The starting design was a 63-residue minibinder that laid two helices against its target, a GntR family transcriptional regulator from Micrococcaceae.

Target sequence: MASTDPHGQPLFRTLAQTIERGIVDGSYPEETQIPSTNEFALHLRINPATANKGINLLVDAGLLYKRRGIGMFVAEGARGRLLAQRTERFAGDYVDPMVAEGQRLGLQREDIVELVSERAVSAGGAVIDAAGEPATTDGRQPAEASVRRSPGAAEAGGMR

Starting design: MSDEELNLFIADAYFEKSQRTGDYDEYREVLRHADGAEFAASDEELEENKKVLLEFYEKLKSQ

Binder helix 1 covered the target's stretch from R45 to N52, with L8, A11 and F15 gathered around the target's P48 and D12 hydrogen-bonded to the backbone of its A49. From helix 2, Y27 and L31 rested against the target's L42, D35 hydrogen-bonded to its S36 and N38, and E38 and F39 met the strand carrying its K66. All structures and outcomes described here are predictions from computation, and none was checked by experiment. Each mutant was made from, and compared with, the best design so far, called the reference.

## Mutant 1: Y27L

Y27L, in binder helix 2, underperformed in silico. The tyrosine had packed against the target's L42 and P48 and hydrogen-bonded to the backbone of I46. Leucine is shorter and has no hydroxyl, so the starting design may have depended on that reach. The mutant could not be placed reliably on the target, which left its contacts unknown.

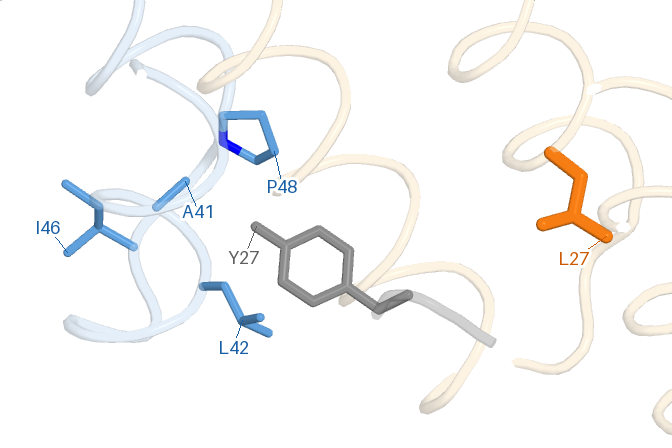
Y27L overlaid on the earlier pose near the target's L42, I46 and P48, with the old side chain gray, the new one orange and target residues blue. Here and below, any dashes link polar atoms that lie close in one sampled model; the description keeps to bonds found in a majority of the models.

## Mutant 2: R28F, A34E, D35E

The predicted effect of R28F, A34E and D35E together was negative. In helix 2, R28 and A34 had only grazed the target's L42 and N38, respectively, while D35 had bonded to S36 and N38 close to the target's E39. Adding one acid and lengthening another near that glutamate may have increased repulsion, but no dependable pose emerged and the mutations could not be separated.

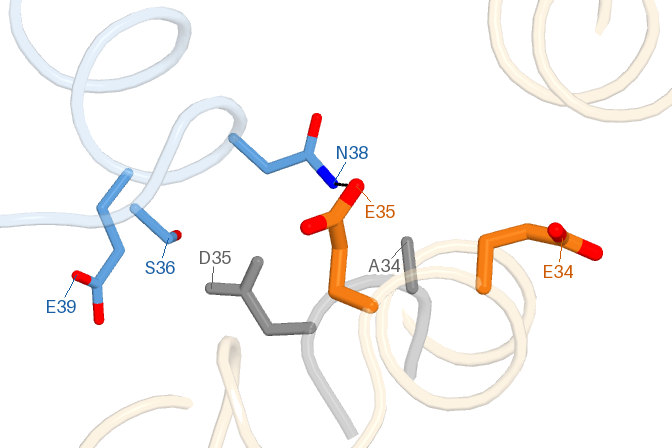
D35E and A34E beside the target's S36, N38 and E39.

## Mutant 3: D12L, E16R

Combining D12L and E16R in helix 1 gave a poorer predicted binder. E16 had made no lasting contact, whereas D12 had hydrogen-bonded to the backbone of the target's A49, which a leucine side chain cannot do. Losing that bond is a plausible cause, although the pose was uncertain and the charge reversal at position 16 could also have mattered.

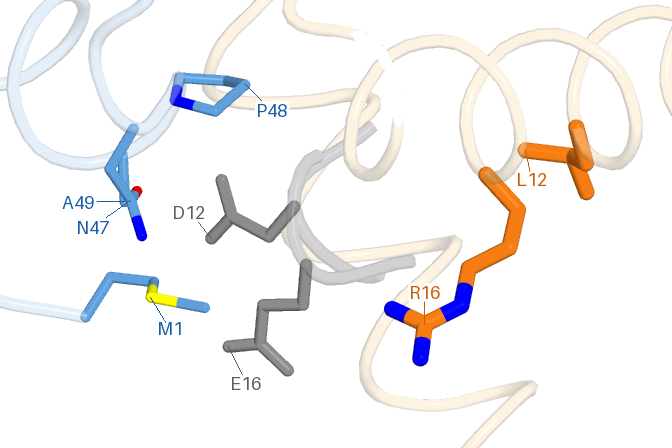
D12L and E16R overlaid on the earlier pose near the target's N47, P48 and A49.

## Mutant 4: N7I, L8F, F39M

The mutant carrying N7I, L8F and F39M outperformed the reference in silico by a wide margin. Position 7 made no sustained contact as either residue. F8 kept the leucine's packing against the target's P48, A49 and N52 and also reached T37, as a broad ring can. At position 39, the flexible methionine gave up the target's S36 and I70, kept K66 and G71, gained M72 and made a backbone-to-backbone hydrogen bond with G69.

Elsewhere, the binder's E4 gained hydrogen bonds to the target's N52 and N56, its E38 traded packing on K66 for a backbone hydrogen bond, and its Y27 lost the bond to I46. The binder appeared to have settled differently, though this comparison could not credit any one mutation. All three were carried forward in the new reference.

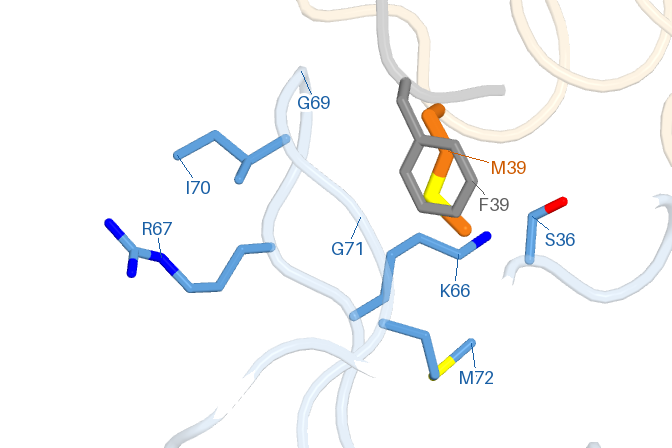
F39M among the target's K66, G69, G71 and M72.

## Mutant 5: F15M, D35H

With F15M and D35H, the design was predicted to bind more weakly. F15 had lain across the target's R45, I46, N47 and P48, but methionine reached only I46 and N47. H35 merely brushed the target's S36 and N38, where the aspartate had made hydrogen bonds, and the binder's Y27 lost its packing against L42. Both helices thus gave up contacts, and either mutation could have been responsible.

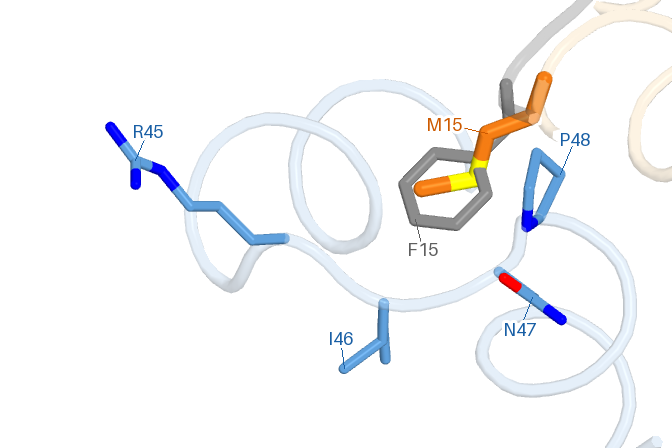
F15M against the target's R45, I46, N47 and P48.

## Mutant 6: F15Y

F15Y left predicted binding essentially unchanged. Tyrosine preserved the ring's packing along the target's R45 to P48 and added a hydrogen bond to the backbone of R45. A hydroxyl must give up bonds to water to make such a contact, which may explain why there was no net gain. The reference kept F15.

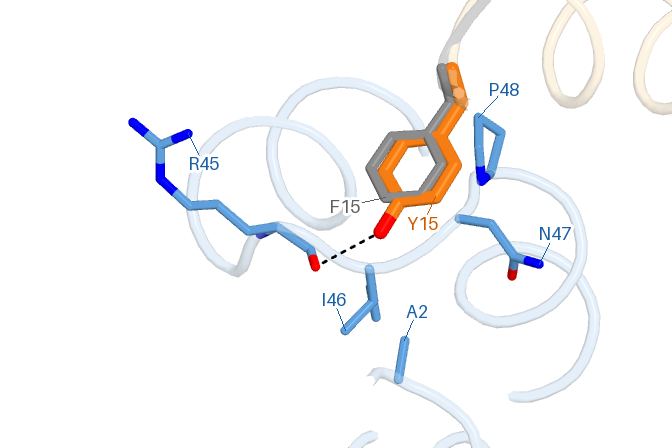
F15Y beside the target's R45, I46, N47 and P48.

## Mutant 7: A41G

The calculation was indifferent to A41G, in the binder loop after helix 2. Alanine had made glancing contact with the target's G69, and glycine did the same with R68 and G69, suggesting that the methyl group contributed little. A hydrogen bond also appeared between the binder's Y24 and the target's R45, without evident benefit. The mutation was not retained.

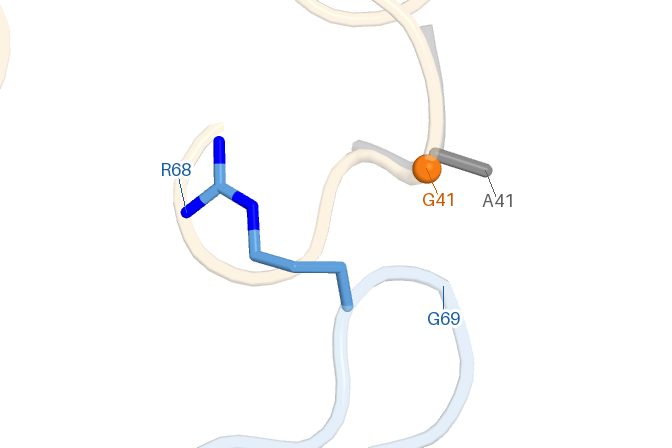
A41G near the target's R68 and G69.

## Mutant 8: A41H

A41H was strongly disfavored by the calculation. Yet the histidine packed against the target's G69, which alanine had hardly reached, and hydrogen-bonded to its backbone. The bond from the binder's Y24 to the target's R45 appeared again too. These contacts did not explain the result. Since glycine was tolerated, one possibility is that a bulky ring strained the loop.

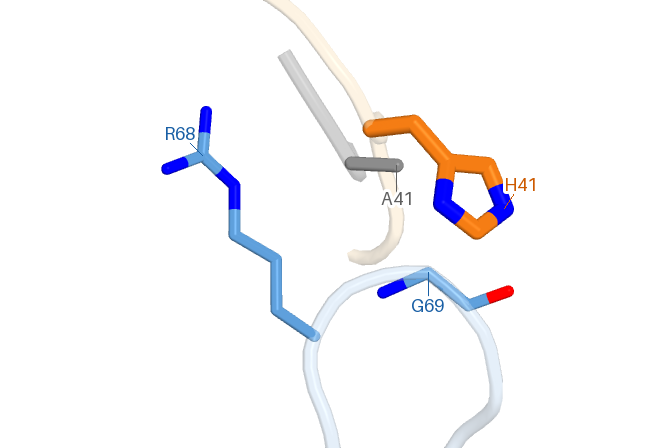
A41H next to the target's R68 and G69.

## Mutant 9: D12L, A40F

D12L paired with A40F made a much poorer predicted binder, with no trustworthy pose. In the reference, D12 packed against the target's N47 and A49 and bonded to the A49 backbone, while A40, in the binder loop, lightly touched the target's R68 and G69. This second setback involving D12L was consistent with a need for a hydrogen-bond acceptor at position 12, but the phenylalanine might equally have crowded the loop.

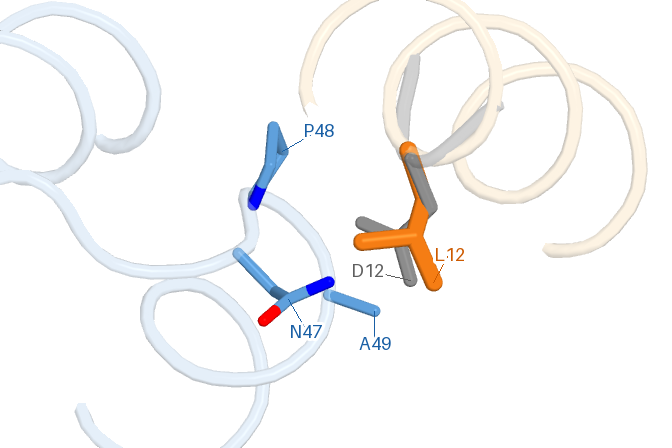
D12L overlaid on the earlier pose near the target's N47, P48 and A49.

## Mutant 10: I7F, M39F

The predicted effect of I7F with M39F was sharply negative. Position 7 still had no regular partner on the target. The restored F39 kept the packing against the target's K66 and G71 and the backbone bond to G69, but exchanged M72 for S36. In helix 1, E4 lost its bonds to the target's N52 and N56, and D12 lost its packing against A49. Either ring may have shifted how the binder sat, so the result only hinted at a preference for methionine at 39.

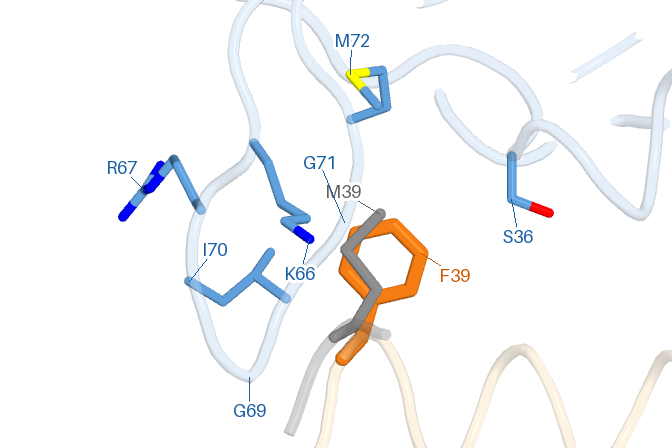
M39F among the target's S36, K66, G69, G71 and M72.

## Mutant 11: E4N, F15L, A40M

Together, E4N, F15L and A40M underperformed badly in silico. The shorter asparagine may have been unable to bridge the target's N52 and N56 as E4 had, and leucine offered less surface than F15 for covering the target's R45 to P48. Methionine added bulk where A40 had skimmed the target's R68 and G69. Without a credible pose, these explanations remained conjecture.

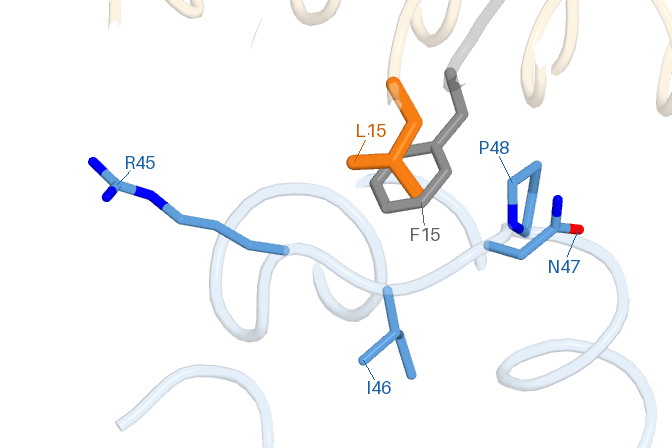
F15L beside the target's R45, I46, N47 and P48.

## Mutant 12: E4Q

E4Q alone was predicted to bind far more weakly. Glutamine is nearly the same size as glutamate, yet it lost the hydrogen bonds to the target's N52 and N56 and only grazed N52. A charged carboxylate is a stronger acceptor than a neutral amide, so these asparagines probably called for the acid as well as the length. Farther away, the binder's Y24 packed against the target's R45, and its D35 came close to the like-charged E39 of the target.

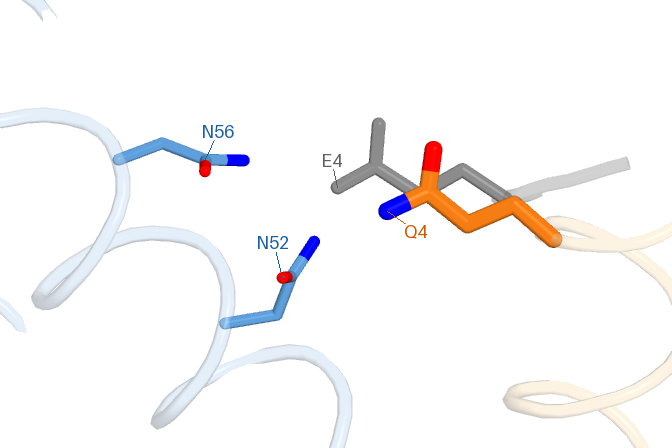
E4Q near the target's N52 and N56.

## Mutant 13: F8I

The calculation heavily disfavored F8I. Isoleucine still touched the target's A49 and N52 but no longer reached T37 or P48. The binder's E4 also lost its bonds to N52 and N56, and D12 its packing against A49. Hydrophobicity alone was evidently not enough: the phenyl ring seemed to fill a broad patch and hold helix 1 where its polar neighbors could engage.

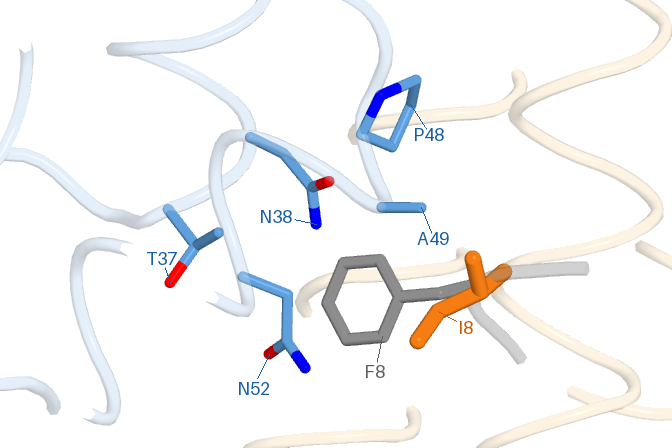
F8I among the target's T37, P48, A49 and N52.

## Mutant 14: G36A

G36A, in binder helix 2, produced a better predicted binder. Neither residue made steady contact with the target. The only new contact was the hydrogen bond from the binder's Y24 to the target's R45, an unlikely explanation because it had also appeared in mutants 7 and 8. Alanine favors helical structure more than glycine does, so it may have steadied the helix that presents D35, E38 and M39. This mutant became the reference.

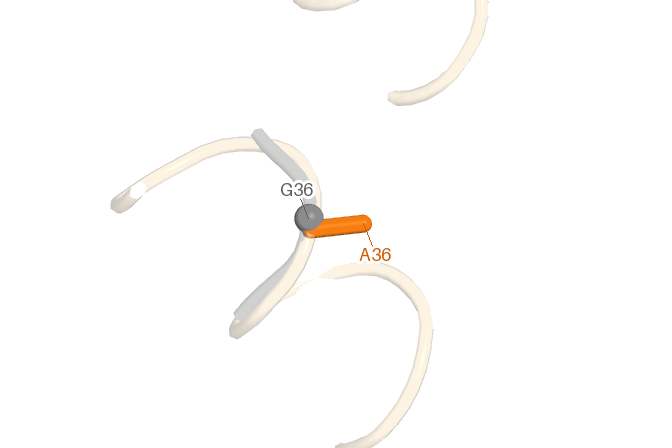
G36A, with no target residue close enough to be drawn.

## Mutant 15: K17H, Y27L

The design with K17H and Y27L was predicted to bind more tightly. Position 17, in helix 1, had no persistent target contact before or after. L27 only brushed the target's L42, where tyrosine had packed against both L42 and P48. Meanwhile, the binder's E16 gained a hydrogen bond to the target's N47 and its D35 gained one to the N38 backbone, while Y24 lost its bond to R45.

Y27L had been unfavorable in the starting design, where the tyrosine still bonded to the target's I46. That bond had disappeared in mutant 4, perhaps making the ring dispensable, although K17H could also have accounted for the difference. Both mutations passed into the reference.

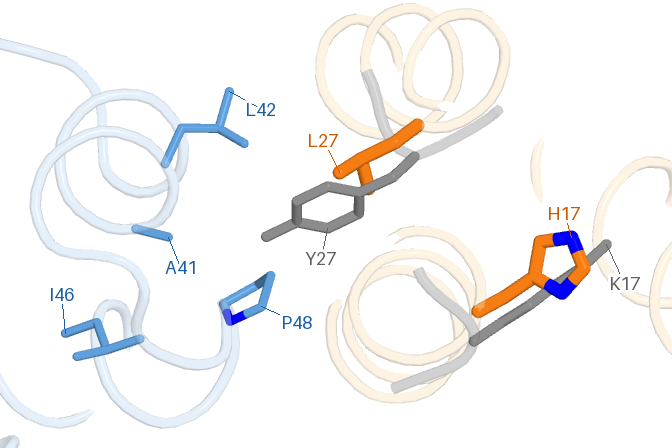
Y27L and K17H, with the target's A41, L42, I46 and P48.

## Mutant 16: F8H, L27A, D35N

F8H, L27A and D35N in combination gave a markedly poorer predicted binder whose pose could not be established. Histidine put a smaller, polar ring where F8 had covered the target's T37, P48, A49 and N52. Asparagine removed the charge from a residue that had bonded to the target's S36 and N38, and alanine shortened a side chain already marginal against L42. The first two changes looked the likelier causes, but none was isolated.

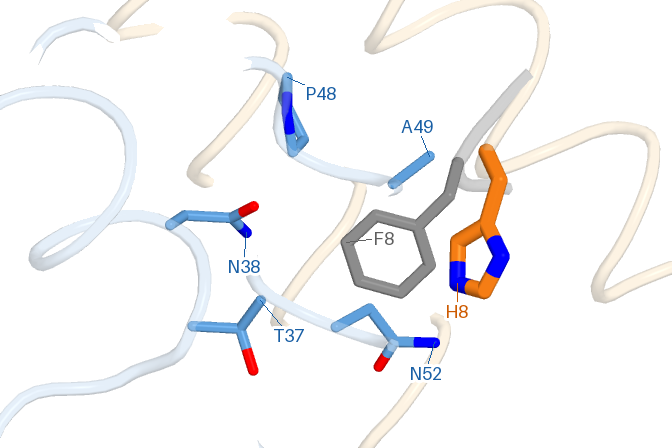
F8H among the target's T37, P48, A49 and N52.

## The final design and what the target wants

The best design overall was mutant 15, which carried N7I, L8F, K17H, Y27L, G36A and F39M. It far outperformed the starting design in silico, and its interface was predicted with confidence.

Final design: MSDEELIFFIADAYFEHSQRTGDYDELREVLRHADAAEMAASDEELEENKKVLLEFYEKLKSQ

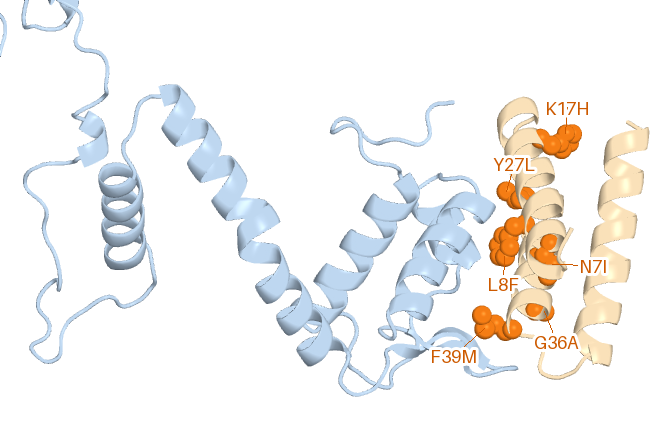
The whole final complex, with the target pale blue, the binder pale orange and side chains that differ from the start shown as orange spheres.

The predictions most clearly favored two residues in binder helix 1: glutamate at position 4, bonding to the target's N52 and N56, and phenylalanine at 8, covering its T37, P48, A49 and N52. At 15, either phenylalanine or tyrosine suited the target's R45 to P48. Evidence from combined mutations also supported aspartate at 12 for the target's A49 backbone, aspartate at 35 for its S36 and N38, and methionine at 39 against its K66 and G71. Within helix 2, alanine was preferred to glycine at 36, while the choice at 27 appeared to depend on the rest of the design.

The changes to avoid, by these calculations, were neutralizing the binder's E4, shrinking its F8 and placing histidine at loop position 41. Less certainly, they also argued against replacing D12 or D35, removing the ring at 15 and adding bulk at 40.